Q: What are the target and the starting binder?

A: The target is a DUF1871 family protein from Micromonosporaceae, or possibly one domain of it: MDDRWHQLRRLLNEWDFIGAFDPETNTDEYDCMIPPLLHLLATDGDPGVIQQFLDAELAEHFGMSIDQAETSEVAERLTAWWRASAG

The starting design is a 94-residue minibinder: GPLRRFVLTVRLKPKDPESYAMYRSVLEVEVPEDADAEEILLERAARQGRELLREHPELDPDSVKAFVHEGDEVQRALADRVERRLAEAIREAQ

A model of the two together, with the target as the first chain:
Amino acid sequence: MDDRWHQLRRLLNEWDFIGAFDPETNTDEYDCMIPPLLHLLATDGDPGVIQQFLDAELAEHFGMSIDQAETSEVAERLTAWWRASAG
Amino acid sequence: GPLRRFVLTVRLKPKDPESYAMYRSVLEVEVPEDADAEEILLERAARQGRELLREHPELDPDSVKAFVHEGDEVQRALADRVERRLAEAIREAQ
């Protein structure tokens, strides 16, 4: 498992949009999002595509409606992280 | 009368440790402002947990967790109390 997997897990846990993260008992709540996010970042790298995925995931699998300014900001942060880790 | 609106999530994981899947039941629960929110949320959570386990026998009853929001506000302390009691109820039903 490469370093990017663990870094993405950490970023999602820092965001922790459902308040589920616990460093002792719940560190993998968002792991279901990691493979598709890694794929999207590696193939498109477009913040708009990432935001669309986040919005859909939150609505369909977590039952949440989060401000699109927030998912836009997270999408930009994930994309920036991906680009920085490539250098 | 006046109601509080919560979003209650009950989550279970497959028994398969290689799976990343999370099975979530998400519903809006309206609670009268002067009612015991913990008790009402627990009753709904236990019902949802039992339904998930009935529909998906591959899920691990010991993996149950609960999450609670009121609007955009995470209700961590309430969720923790509901989750602890939910886990007990699920174990007793097994």

Q: Where is the site?

A: It spans the target's helical residues W5, D31, C32, P35, H61 and F62, and its loop residues I18, G19, A20, T25, N26, D28, E29, G63 and M64, mixing acidic and hydrophobic patches. All structures and binding effects here are computed, not measured. Each mutant is made from, and compared with, the best design so far, called the incumbent.

Q: What is the expected binding outcome of Y20->L?

A: Probably much diminished binding. The binder's loop tyrosine rests against the target's W5, D31 and P35, and with leucine no reliable complex is predicted. Leucine is still hydrophobic, so its shape may be what suits this patch poorly.

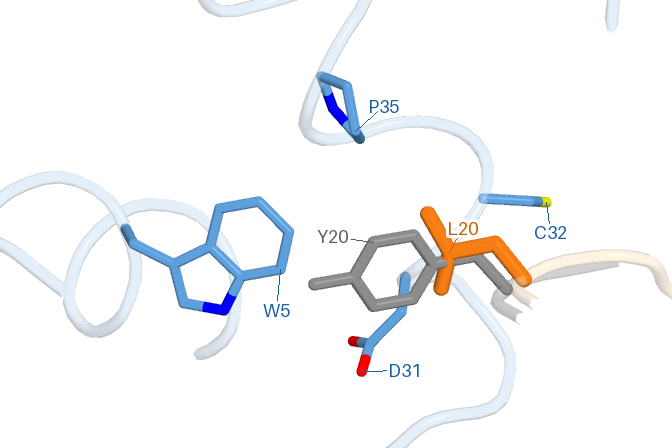
Y20->L overlaid on the incumbent's pose near target W5, D31, C32 and P35, with the old side chain gray, the new one orange and target residues blue. Only one of the repeated predictions is pictured each time, with dashes for its possible hydrogen bonds; the text goes by what most predictions agree on, which may be fewer bonds.

Q: Evaluate M22->E: better binder, worse binder, or equivalent?

A: A far worse binder, by prediction. This loop methionine lies against the target's D28 and E29, and the mutant has no dependable placement. Glutamate's reach may bring its negative charge too near those acids.

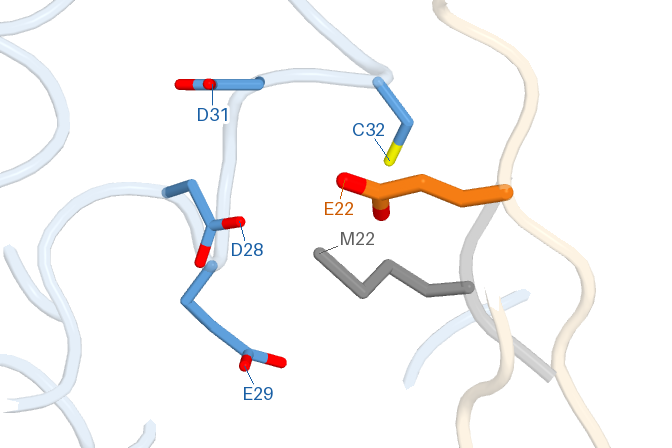
M22->E with target D28, E29, D31 and C32.

Q: Say whether R24->A raises binding.

A: It doesn't; predicted binding falls steeply. From the binder's second strand, R24 forms a salt bridge with the target's E29, hydrogen-bonds to that residue's backbone and leans on F62. Alanine's methyl group can replace none of this, which probably explains why docking becomes uncertain.

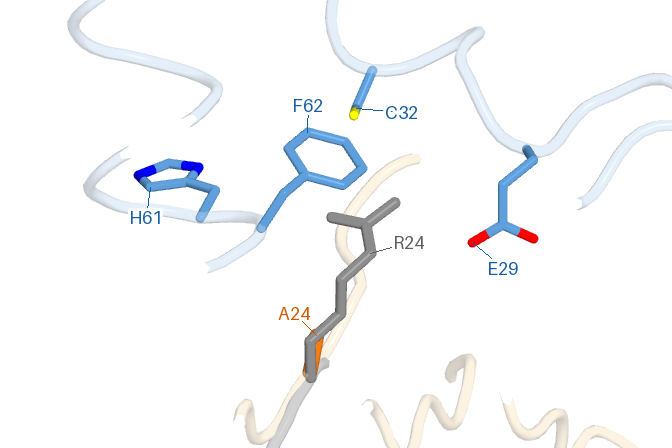
R24->A overlaid on the incumbent's pose near target E29, H61 and F62.

Q: What is the expected outcome of R76->W?

A: Probably diminished binding. R76, in the binder's second helix, pairs with the target's D16 and hydrogen-bonds to the backbone of G19 and F21. The mutant cannot be placed reliably, perhaps because a bulky, neutral ring is awkward beside this polar edge.

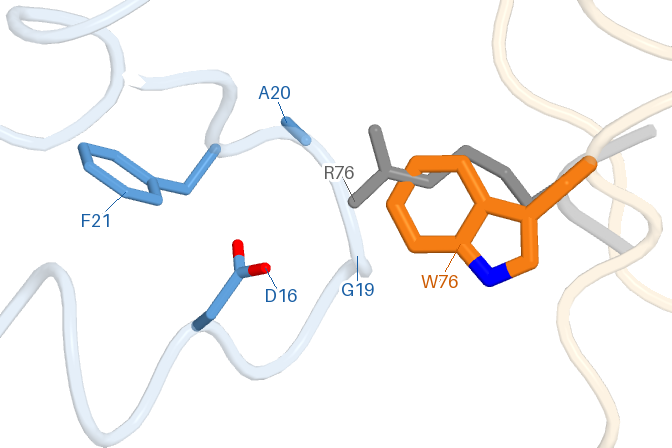
R76->W with target D16, G19, A20 and F21.

Q: Is R24->W better, worse, or equivalent?

A: Far worse in the prediction, with no clear binding mode. Tryptophan could in principle cover the target's F62, but it cannot form a salt bridge with E29. Bulk alone seems insufficient here.

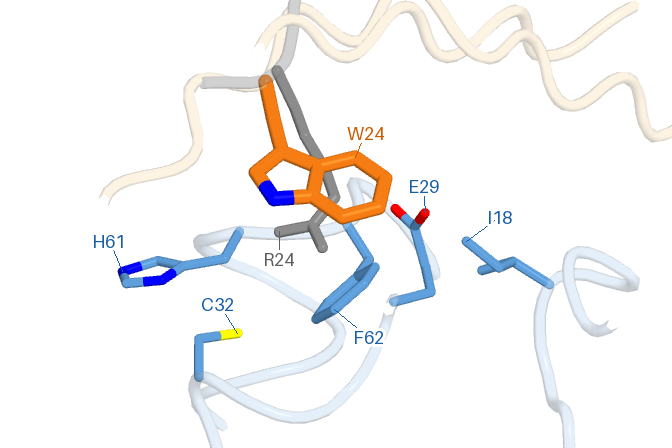
R24->W overlaid on the incumbent's pose near target I18, E29 and F62.

Q: Does R24->E raise binding?

A: It doesn't; computed binding drops sharply, and the complex is poorly defined. Reversing the charge likely turns attraction to the target's E29 into repulsion.

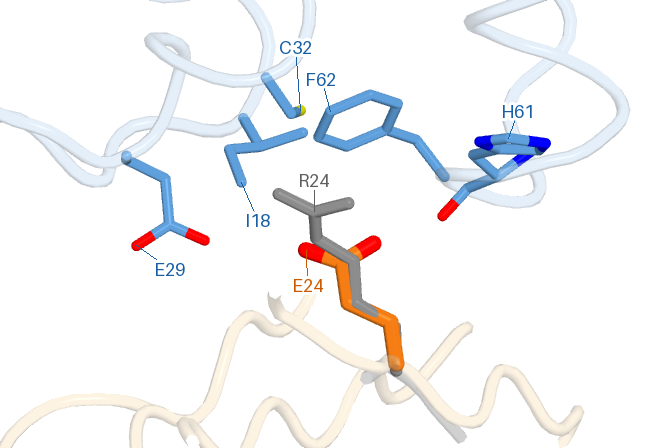
R24->E overlaid on the incumbent's pose near target E29, H61 and F62.

Q: What is expected of K65->I?

A: Probably diminished binding. K65, on the binder's third strand, lies alongside the target's N26, and the mutant yields no trustworthy arrangement. A flexible, positive side chain may suit this polar, acidic loop better than a stiff hydrophobic one.

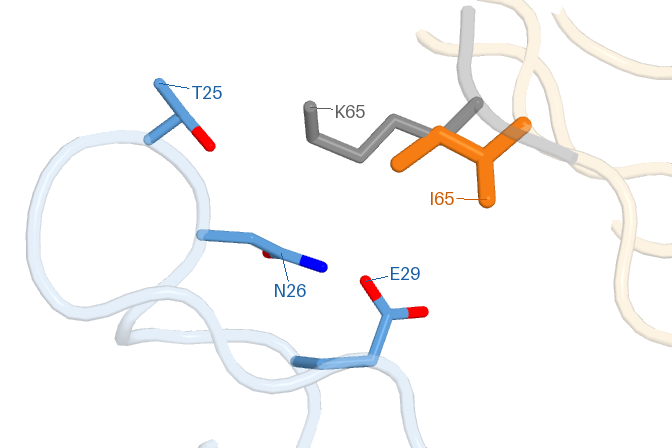
K65->I with target T25, N26 and E29.

Q: Evaluate Y20->V: better, worse, or equivalent?

A: A better binder, as modelled, and the new incumbent. Where tyrosine meets the target's W5, D31 and P35, valine settles against D31 and C32. Given leucine's result, a compact side chain branched close to the backbone may fit this helical surface especially well.

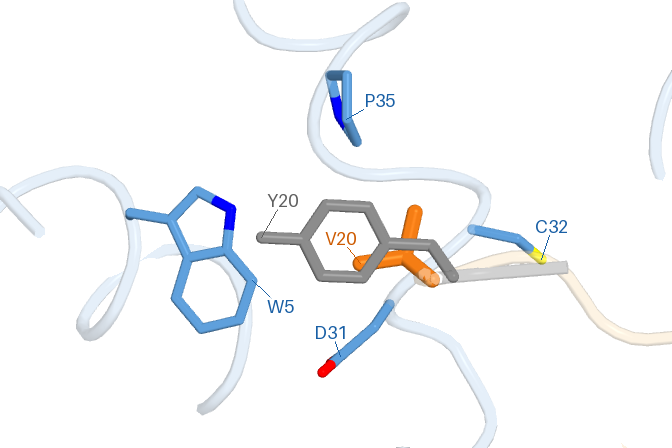
Y20->V with target W5, D31, C32 and P35.

Q: Say whether M22->D raises binding.

A: It does, by a large predicted margin, and it joins V20 in the incumbent. Methionine's contacts with the target's D28, E29 and C32 give way to a hydrogen bond with H61. Nearby, binder V20 reaches target P35, binder R24 reaches target H61, and binder K13 trades its salt bridge with target D28 for a backbone hydrogen bond. Binder V26 loses touch with target F62.

Aspartate does sit near the target's negative E29, but the new bond and resettled neighbors may outweigh that. Since glutamate fares so badly, length appears decisive.

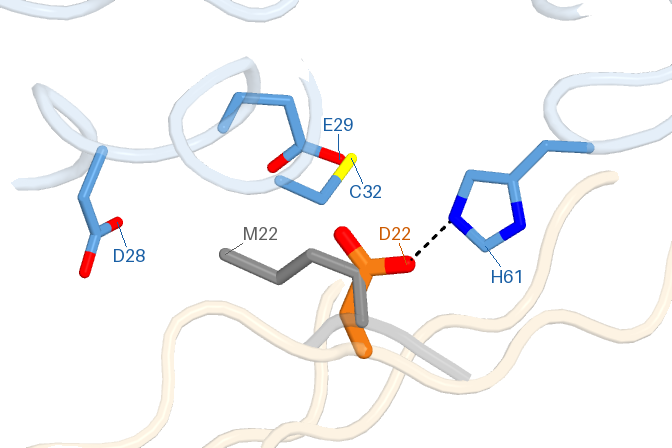
M22->D with target D28, E29, C32 and H61.

Q: What is the expected outcome of V7->L?

A: Probably unchanged binding, so valine stays. On the binder's first strand, V7 makes no consistent target contact, and leucine only grazes the target's G63 and M64. The binder's D22 is also no longer close to target E29, without evident benefit. Position 7 seems peripheral.

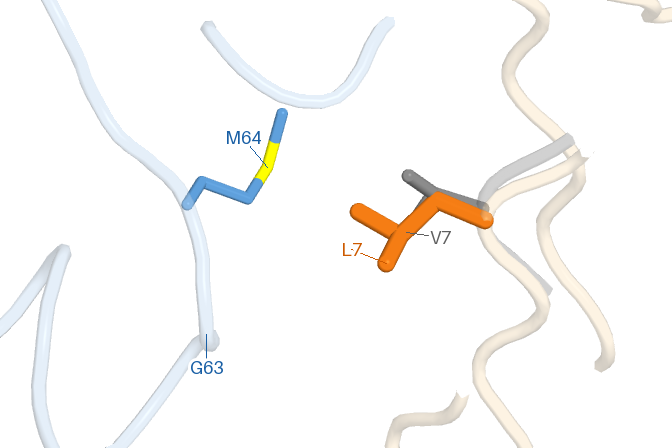
V7->L with target G63 and M64.

Q: Evaluate V20->M together with F67->H.

A: A far worse binder, computationally. In the incumbent, valine now nestles among the target's W5, D31, C32 and P35; methionine keeps only W5. On the third strand, phenylalanine covers target I18, A20 and E29, while the more polar histidine loses A20. Binder D22 also loses its bond to target H61, and binder K13 its bond to the target backbone.

Salt bridges from binder R11 and K13 to target D28 appear, as does a contact from binder V26 to target H61, yet they evidently don't compensate. Poorer packing is a plausible cause, but neither substitution can be blamed separately.

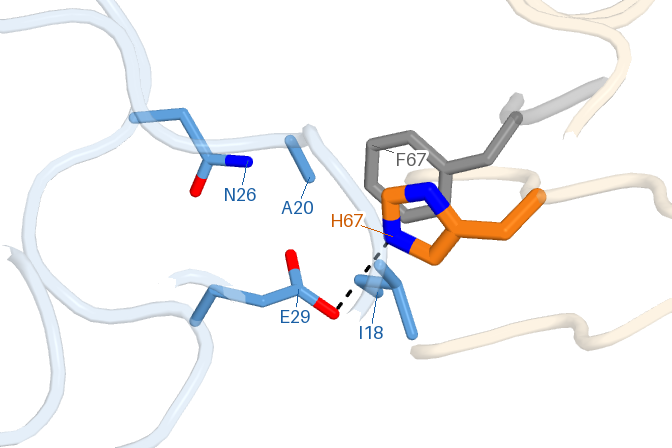
F67->H, from the double mutant, with target I18, A20, N26 and E29.

Q: Does R24->E raise binding now that V20 and D22 are present?

A: It doesn't; predicted binding again plunges, leaving no credible complex. Arginine here holds the target's E29 and rests on H61 and F62. Glutamate would presumably clash in charge with both target E29 and the binder's own D22.

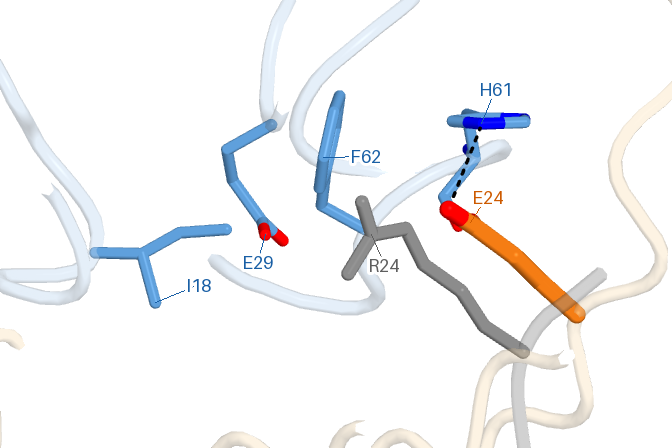
R24->E with target I18, E29, H61 and F62.

Q: What is expected of K13->N with R24->K?

A: Probably much diminished binding, with the docking unresolved. The binder's loop residue K13 lies against target D28 and hydrogen-bonds to its backbone, which the shorter asparagine may not reach. Lysine at 24 keeps the charge but lacks arginine's flat, multi-donor tip for gripping target E29. Either change, or both, could be responsible.

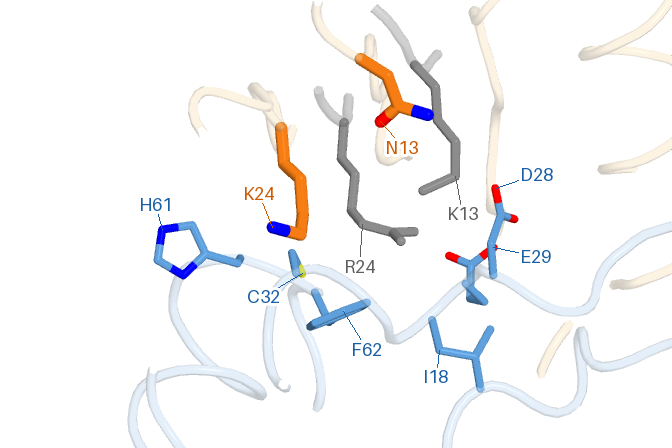
R24->K and K13->N with target D28, E29, H61 and F62.

Q: Is R11->H better, worse, or equivalent?

A: Predicted to be far worse. R11, on the binder's first strand, hydrogen-bonds to the target's N26 and forms a salt bridge with E29. Histidine is shorter and mostly neutral, which may be why the mutant finds no definite position.

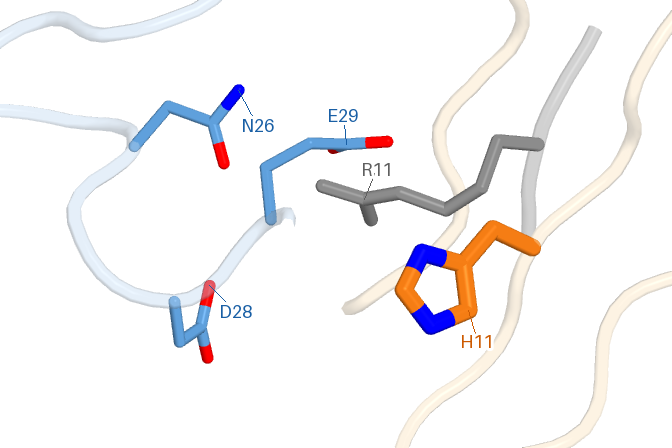
R11->H with target N26, D28 and E29.

Q: Say whether R11->W raises binding.

A: It doesn't; modelled binding is greatly reduced and the placement is doubtful. Tryptophan has size and a hydrogen-bond donor but no positive charge, suggesting that the pairing with target E29 matters.

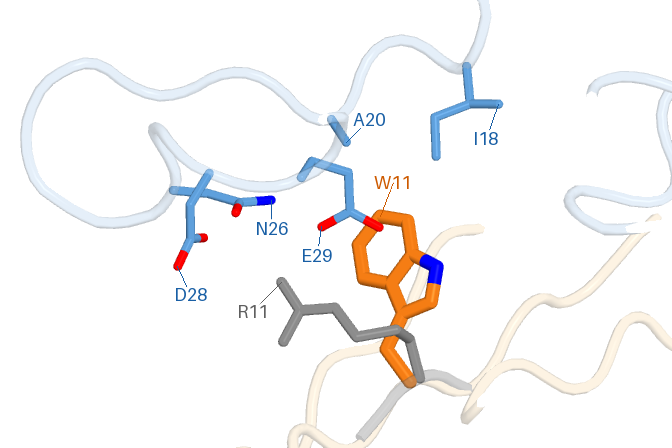
R11->W overlaid on the incumbent's pose near target N26, D28 and E29.

Q: What is the expected outcome of E51->A with R76->K?

A: Probably improved binding, and both enter the incumbent. Position 51, in the binder's first helix, has no lasting target contact before or after. Lysine at 76 gives up arginine's links to target D16, G19 and F21, so those appear dispensable, and the contacts don't explain the gain. Alanine favors helices and removes a negative charge from the binder of an acidic target, but neither substitution is tested alone.

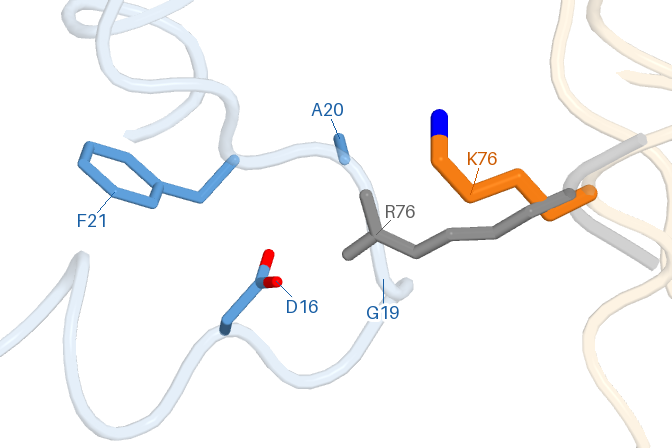
R76->K, from the double mutant, with target D16, G19, A20 and F21.

Q: Evaluate H69->F: better, worse, or equivalent?

A: Far worse, according to the prediction. On the binder's third strand, both rings lie against the target's I18 and M64, but only histidine hydrogen-bonds to the I18 backbone. Losing that bond is the likely cost, as phenylalanine has no polar side-chain atom to offer.

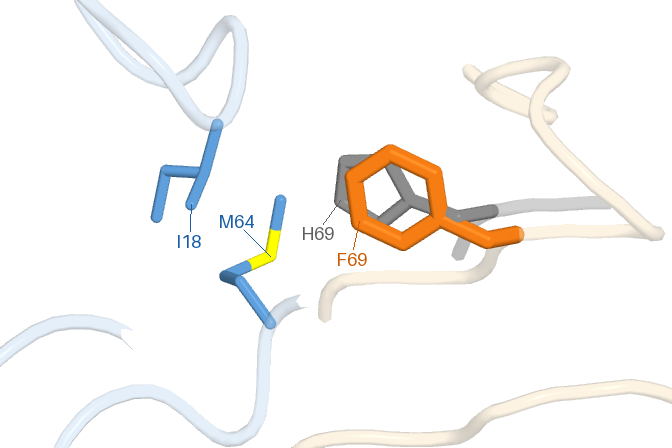
H69->F with target I18 and M64.

Q: Does V26->L raise binding?

A: It doesn't; expected binding is much lower. Either residue on the binder's second strand touches the target's G63, but leucine's extra length seems to shift the interface. Binder R24 and H69 lose their hydrogen bonds to the backbone of target E29 and I18, and binder V20 leaves target P35. In exchange, binder H69 bonds to the target's G63 backbone and binder V74 meets target I18, apparently a poor trade.

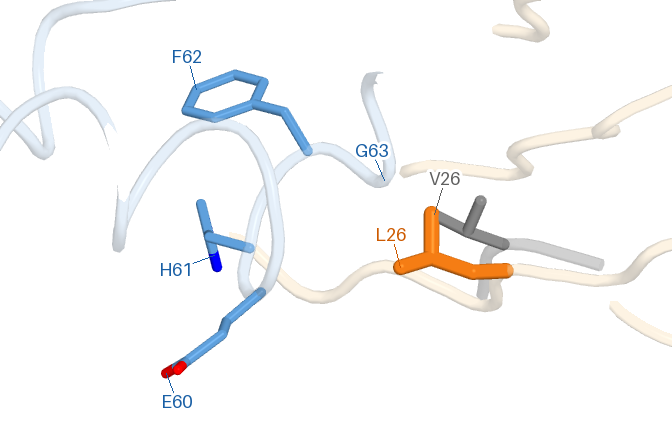
V26->L with target H61, F62 and G63.

Q: What is expected of V7->A with R11->Y?

A: Probably much diminished binding, with no convincing complex. Binder V7 only brushes target G63, whereas R11 engages target N26 and E29. The uncharged tyrosine is the likelier culprit, given the other mutants at 11, though alanine may contribute by weakening the strand.

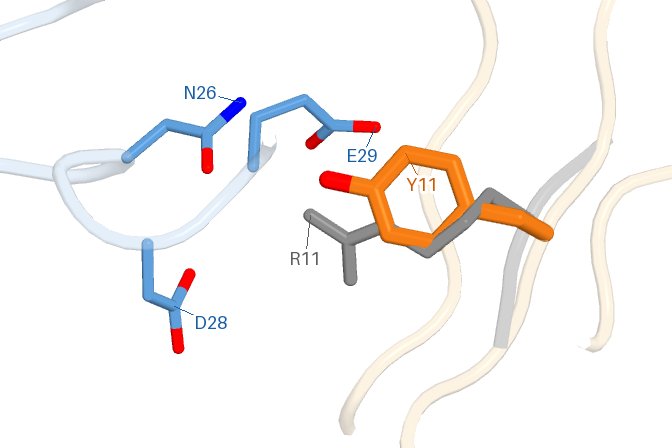
R11->Y, from the double mutant, overlaid on the incumbent's pose near target N26, D28 and E29.

Q: Which design comes out best overall?

A: The one carrying Y20->V, M22->D, E51->A and R76->K. It has a confidently modelled interface and is predicted to bind far better than the start.

Its sequence is: GPLRRFVLTVRLKPKDPESVADYRSVLEVEVPEDADAEEILLERAARQGRALLREHPELDPDSVKAFVHEGDEVQKALADRVERRLAEAIREAQ

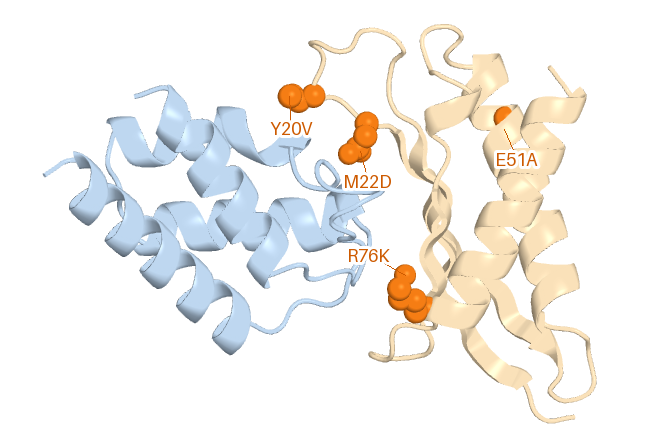
The final complex, with the target pale blue, the binder pale orange and side chains that differ from the start as orange spheres.

Q: What does this target want from a binder?

A: The predictions favor arginines at binder positions 11 and 24, converging on the target's E29, with lysines at 13 and 65 beside target D28 and N26. They favor a compact valine at 20 against target W5, D31, C32 and P35, and a short aspartate at 22 bonding to target H61. Valine at 26 fits against target G63, while phenylalanine at 67 and a hydrogen-bonding histidine at 69 cover target I18. The support for K13 and F67 comes from double mutants, as does that for A51 and K76.

They disfavor replacing either central arginine, leucine at 20 or 26, glutamate at 22, isoleucine at 65, phenylalanine at 69 and tryptophan at 76. Length and shape seem to matter as much as chemical class: side chains that differ by one carbon can have opposite predicted effects.